Side-chain requirements of a nanobody against a Veillonella PTS EIIA domain

A protein surface that sets hydrophobic side chains among many carboxylates poses a difficult chemical problem. A binder must cover the nonpolar part closely, yet any charged group that it shields from water needs a new polar partner. The largely helical site examined here was of this kind. It belonged to a PTS EIIA type-2 domain-containing protein from Veillonella, of which the sequence used may represent a single domain, and the binder was a nanobody (VHH) of 112 residues. All complexes were modeled, and all binding outcomes were predicted from those models rather than measured.

Target sequence: MKITDLLKPQSILLNASPTNKADAIYTLGDLMDKGGNLSDKAEYLEAVFAREESGSTGLGDGIATPHAKSAGVKEAGLAAMVVPNGVDFEALDGQPSRLFFMIAAPEGAAIM

Starting nanobody sequence: EVQLVESGGGLVQAGGSLRLSCVASGIDIRNDLMAWYRQPPGNERDWVATIFRKTTWSADSVKGRFTVSRDNAKNTLYLQMNSLEPEDTATYYCWDEANKIWGQGTLVTVSS

Residues were numbered sequentially along each chain, without an antibody numbering scheme. In the starting model, CDR1 placed N31 against target A42 and L33 against target A22 and Y26. In CDR2, T50, F52 and W57 lay over a patch formed by target A22, Y26, A42, L45 and F49, while R53 made a salt bridge with target E46 and T55 touched target E53. From CDR3, E97 rested on target Y26, and framework residues Y37 and W47 met target T19 and N20, respectively. Each mutation was made in the nanobody and compared with the best design up to that point, termed the reference, which was initially the starting sequence.

1. The model predicted that T55G, in CDR2, greatly weakened the interface with the target. The threonine had rested against target E53, whereas the glycine variant could not be placed on the target with confidence. Glycine removes the side chain and frees the backbone, so a lost contact, a looser loop or both may have been responsible.

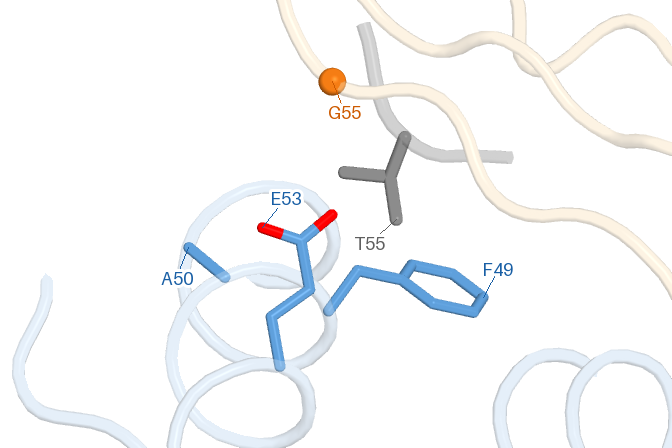
The T55G mutation near target F49, A50 and E53, with the old side chain in gray, the new one in orange and target residues in blue. These views use one predicted model apiece and draw its polar contacts as dashes; the description keeps to bonds found in a majority of the models.

2. The predicted interaction with the target benefited greatly from A98E, in CDR3. Alanine had only grazed target Y26, but glutamate hydrogen-bonded to that tyrosine and formed a salt bridge with target K41. Binder Y37 also came to pack against target T19. The new carboxylate lay close to target D30, yet its polar partners apparently outweighed this repulsion. The design became the reference.

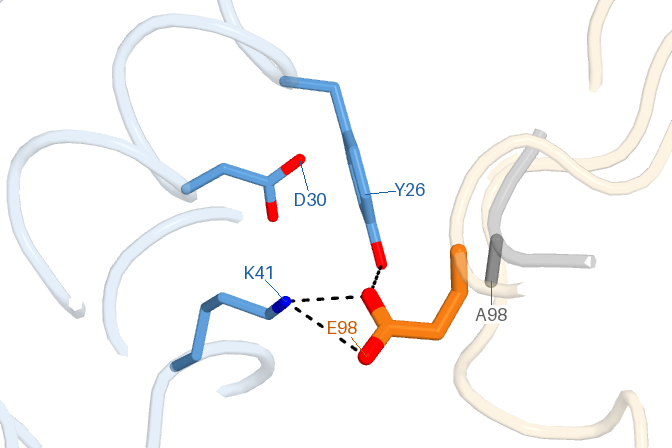
The A98E mutation with target Y26, D30 and K41.

3. The D32Y change, in CDR1, seemed to do little to predicted binding. Aspartate and tyrosine each made only marginal contact with target Y26, suggesting that the position offered the larger ring little surface to cover. The reference was retained.

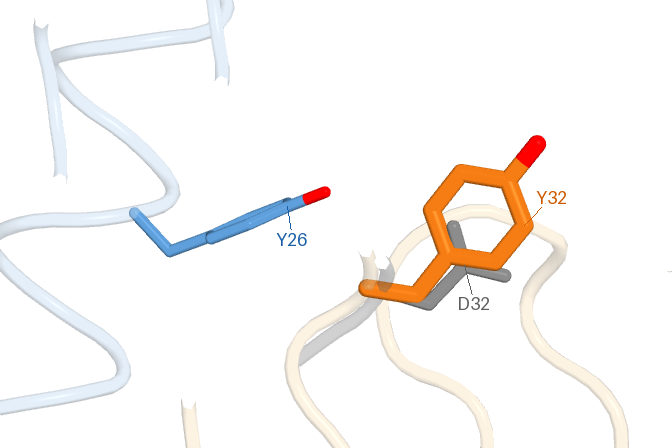
The D32Y mutation beside target Y26.

4. When the CDR2 variant W57V was compared with the reference, its predicted binding was judged far worse. Tryptophan had covered target A22 and F49, while valine kept no consistent contact with the target. Binder T55 came to lie against target F49, and Y37 lost its packing on target T19. Valine was probably too short to reach the surface that the indole had occupied.

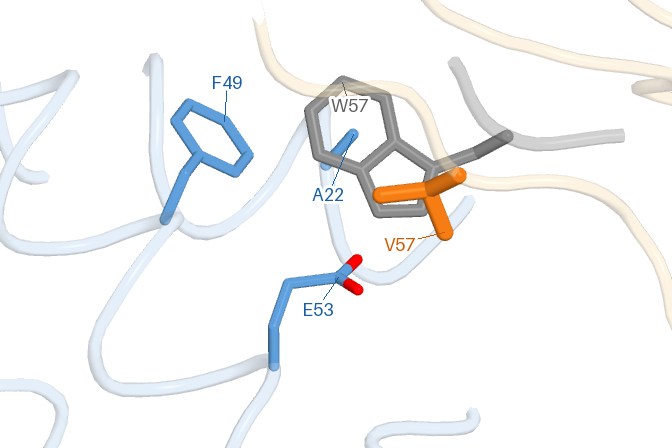
The W57V mutation with target A22, F49 and E53.

5. According to the model, L33I in CDR1 severely weakened the interface. Leucine had packed against target A22 and Y26, and its isomer yielded no reliable complex. The two residues share their size and nonpolar character, so the result pointed to shape. Isoleucine branches next to the backbone and may not have fitted the same space.

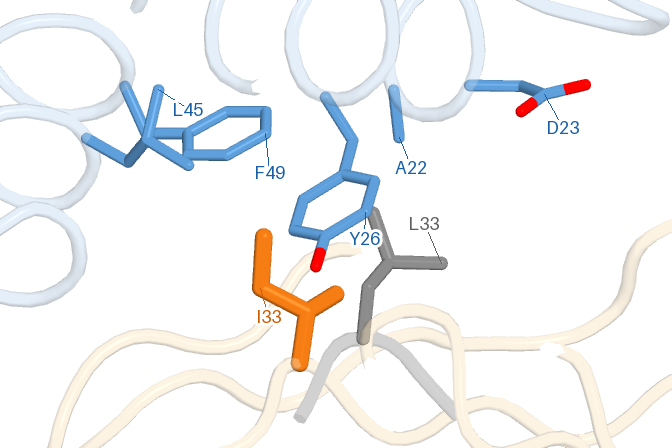
The L33I mutation with target A22, D23, Y26, L45 and F49.

6. The modeled interaction benefited from W57F, in CDR2. Phenylalanine preserved the contacts that tryptophan had made with target A22 and F49 and added one with target K21, while binder E97 gained packing against target D23. Read alongside the valine variant, this suggested that a ring supplied the necessary reach and that the smaller ring sat more comfortably. The new reference carried A98E and W57F.

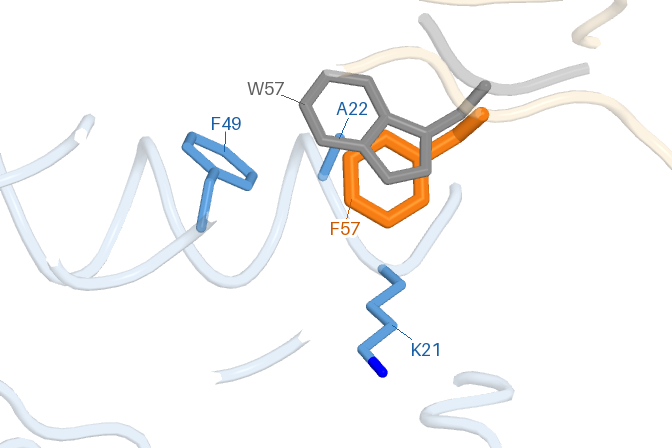
The W57F mutation with target K21, A22 and F49.

7. The E98W change, in CDR3, appeared to hurt predicted binding badly. The hydrogen bond to target Y26 and the salt bridge with target K41 disappeared, and the nanobody adopted a different pose, with the tryptophan against target H67, A68, K69 and A105. A bulky, uncharged ring presumably could not take over the role of the carboxylate, and its contacts elsewhere did not compensate.

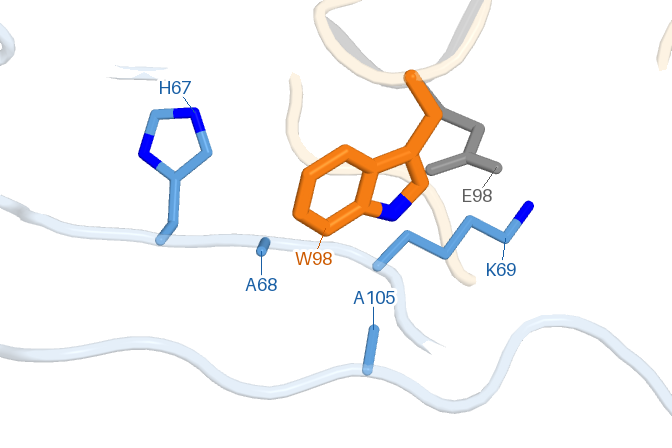
The E98W mutation with target H67, A68, K69 and A105, the two binders superimposed.

8. Set against the reference, the CDR1 variant L33Q was predicted to bind far worse. No trustworthy pose emerged to replace the one in which leucine met target A22 and Y26. A polar amide would be costly to bury against a methyl group and an aromatic ring. Since isoleucine had also fared poorly, the position seemed to depend on the shape of leucine and probably on its hydrophobicity as well.

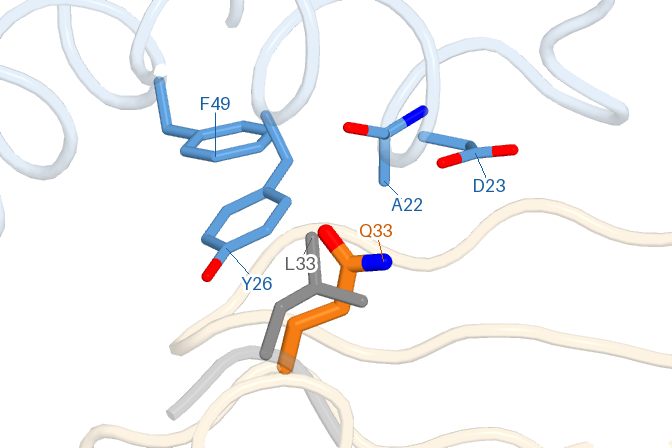
The L33Q mutation with target A22, D23, Y26 and F49.

9. The model indicated that F57I, in CDR2, weakened the interface substantially. Isoleucine still touched target K21 and F49 but no longer reached A22, and the surrounding contacts shifted. Binder L33 moved from target A22 to F49, W47 met target A22, and the backbone of binder K54 hydrogen-bonded to target E46. Binder N31 lost target A42, and Y37 lost its hydrogen bond to target T19. As with valine, a branched aliphatic side chain seemed a poor substitute for a flat ring.

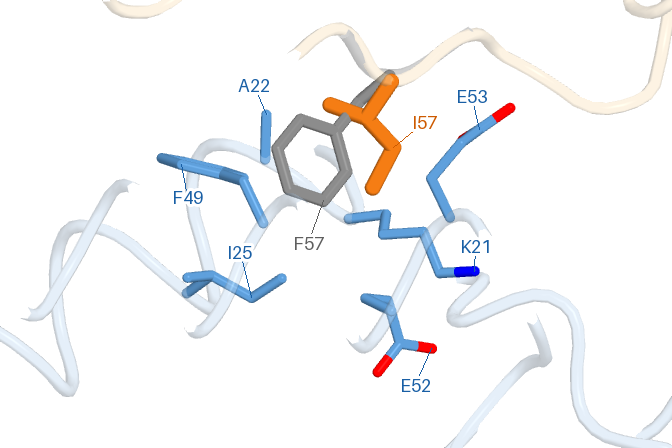
The F57I mutation with target K21, A22, I25, F49, E52 and E53, the two binders superimposed.

10. The predicted interaction suffered heavily with E97L, in CDR3. Glutamate had packed against target D23 and Y26 despite sharing the charge of the aspartate. Leucine removed that repulsion, yet the model could not settle on a dependable complex. The earlier contacts did not readily explain this, although a wholly nonpolar side chain may have been ill suited to lie beside a carboxylate.

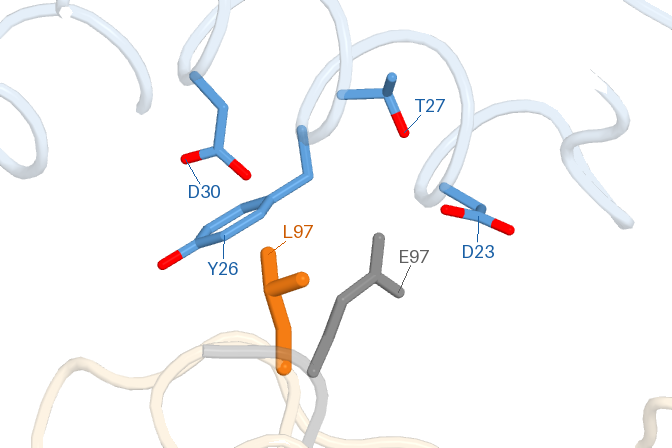
The E97L mutation, overlaid on the earlier complex, with target D23, Y26, T27 and D30.

11. The F57K change, in CDR2, seemed very damaging to predicted binding. Phenylalanine had lain against target K21, A22 and F49, whereas the lysine variant had no well-defined placement. Although the target was rich in acids, this spot was largely nonpolar and bordered by a lysine, so a flexible cation probably lost the packing of the ring and may have added repulsion.

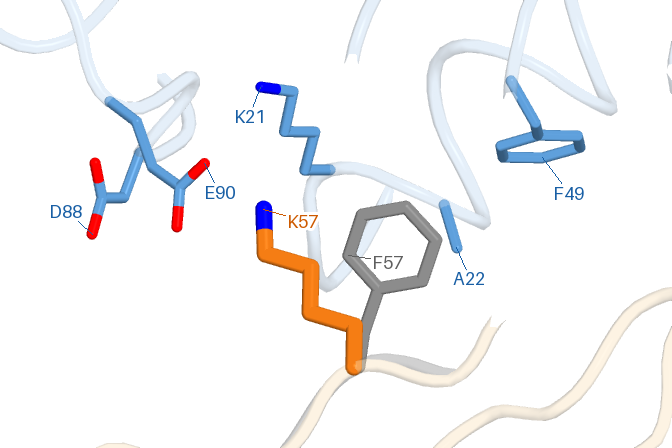
The F57K mutation, overlaid on the earlier complex, with target K21, A22, F49, D88 and E90.

12. The CDR1 variant D32G was assessed against the reference, and its predicted binding was judged about equivalent. Glycine, like aspartate, only brushed target Y26. With both a large ring and no side chain tolerated, position 32 appeared to contribute little to the interface. The aspartate was kept.

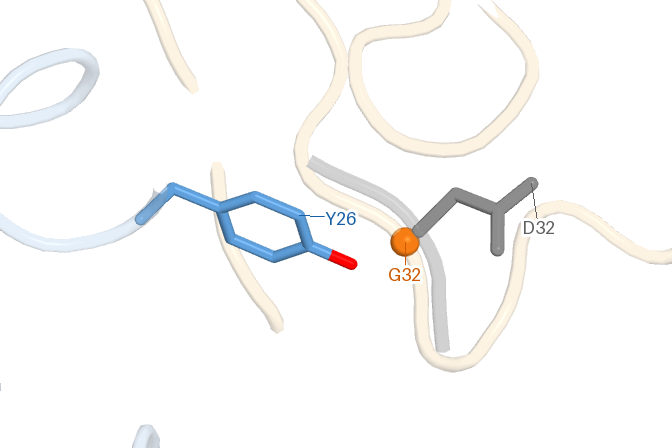
The D32G mutation beside target Y26.

13. The model predicted that E98D, in CDR3, weakened the interface. Aspartate kept the hydrogen bond to target Y26 and packed against it, but it made no salt bridge with target K41 and no longer approached target D30. Binder E97 also lost its packing on target D23. Because the charge was unchanged, the likely cause was length, with the extra methylene of glutamate needed to reach the lysine.

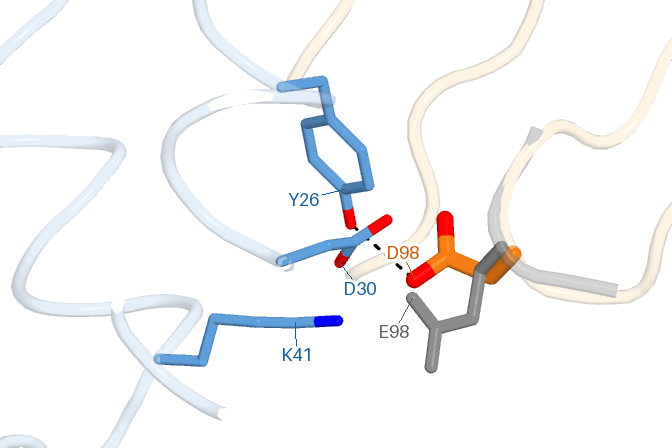
The E98D mutation with target Y26, D30 and K41.

14. The computed interaction benefited from T55H, in CDR2. In the reference, threonine packed on target F49 and hydrogen-bonded to target E53. Histidine kept both interactions, added a hydrogen bond to target E46, and packed against target E46 and A50. Binder R53 gave up its salt bridge with target E46, and E97 its packing on target D23. An imidazole offers a flat face and hydrogen-bonding nitrogens, which plausibly suited a nonpolar patch flanked by glutamates. T55H joined A98E and W57F in the reference.

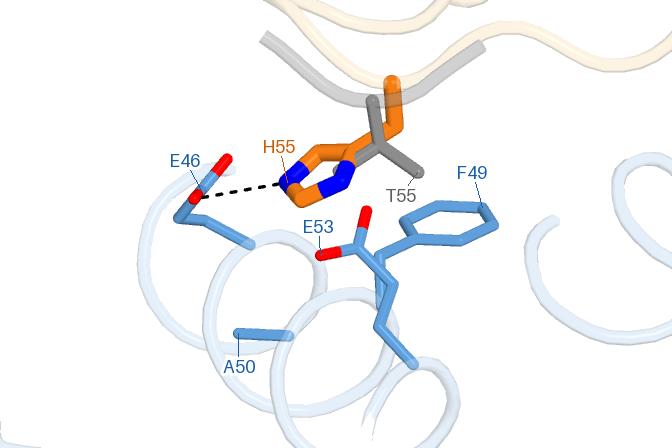
The T55H mutation with target E46, F49, A50 and E53.

15. The E97Y change, in CDR3, seemed to make little difference to predicted binding. Tyrosine maintained the packing on target Y26, removed the like-charge pairing with target D23 while packing against it, and hydrogen-bonded to target N20. Binder Y37, however, lost its packing on target T19. The negative charge thus appeared dispensable, and the contrast with leucine suggested that a long side chain with a polar tip mattered more. Glutamate remained in the reference.

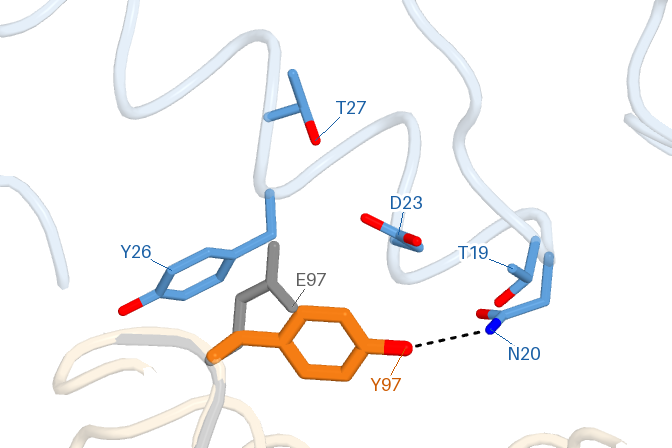
The E97Y mutation with target T19, N20, D23, Y26 and T27.

16. Compared with the reference, the CDR2 variant R53Y was judged far worse in predicted binding. Arginine had packed on target A42 and E46 and by this stage formed a salt bridge with target E43. The tyrosine variant produced no credible pose. A rigid, neutral ring probably could not replace a flexible cation along this acidic stretch of helix.

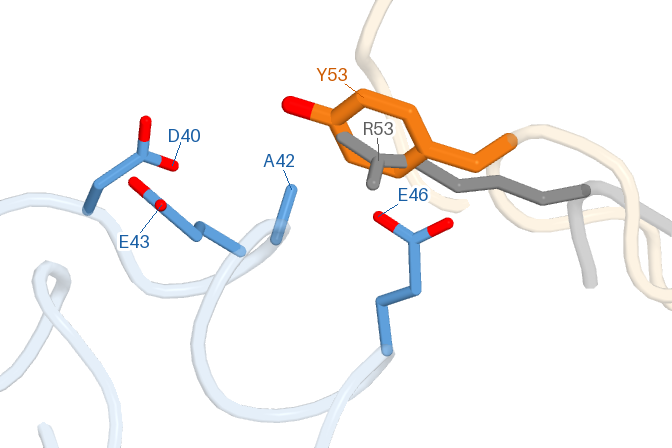
The R53Y mutation with target D40, A42, E43 and E46.

17. In the model, F52L in CDR2 weakened the interface sharply. Phenylalanine had spanned target Y26, A42, L45, E46 and F49, while leucine lost Y26 and A42. Binder N31 also lost target A42, L33 shifted from target A22 to F49, and Y37 lost its packing on target T19. A new hydrogen bond from binder Y37 to target N20 and a salt bridge from binder R53 to target D40 did not make up the deficit. The breadth of the ring was probably needed to span the center of the site.

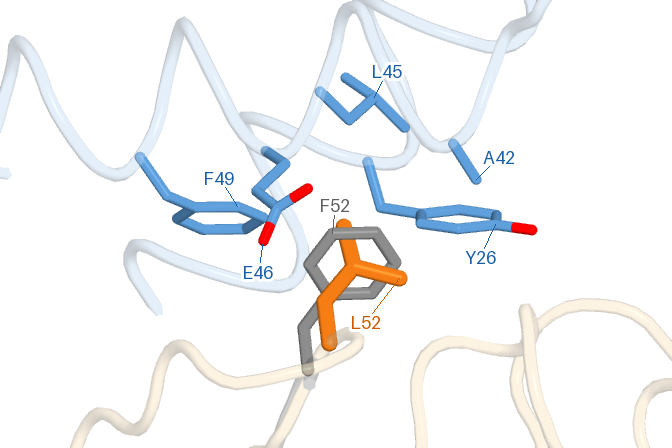
The F52L mutation with target Y26, A42, L45, E46 and F49.

The best design overall was the reference established in design 14, which carried T55H, W57F and A98E. It was predicted to bind far better than the starting nanobody, and its interface was modeled with confidence.

Final nanobody sequence: EVQLVESGGGLVQAGGSLRLSCVASGIDIRNDLMAWYRQPPGNERDWVATIFRKHTFSADSVKGRFTVSRDNAKNTLYLQMNSLEPEDTATYYCWDEENKIWGQGTLVTVSS

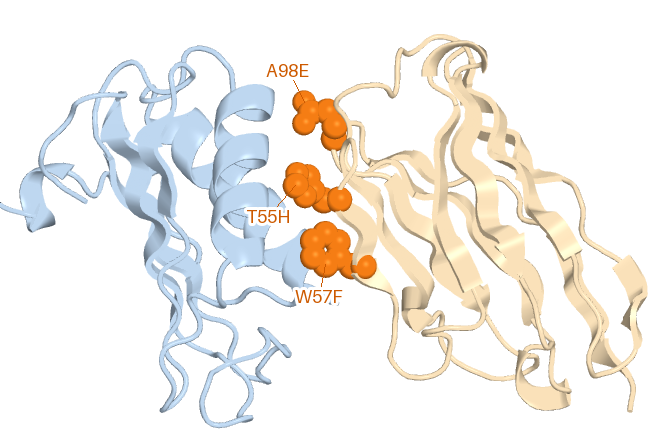
The final complex, with the target in pale blue, the binder in pale orange and the side chains that differ from the start as orange spheres.

Taken together, the predictions favored closely fitted hydrophobic side chains over target A22, Y26, L45 and F49. The binder supplied these with leucine at position 33 and phenylalanine at 52 and 57, where tryptophan was a weaker alternative. Around this core, they favored polar side chains long enough to reach specific partners: arginine at 53 for target E43, histidine at 55 for target E46 and E53, and glutamate at 98 for target Y26 and K41. Binder position 97 accepted glutamate or tyrosine, and position 32 was indifferent to the substitutions tried. The predictions argued against aliphatic replacements for the central rings, isoleucine or glutamine at 33, lysine at 57, glycine at 55, tyrosine at 53, leucine at 97, and a shorter or much bulkier residue at 98. Like charges near target D23 and D30 were tolerated, so the models favored preserving shape and polar partnerships over removing every apparent repulsion.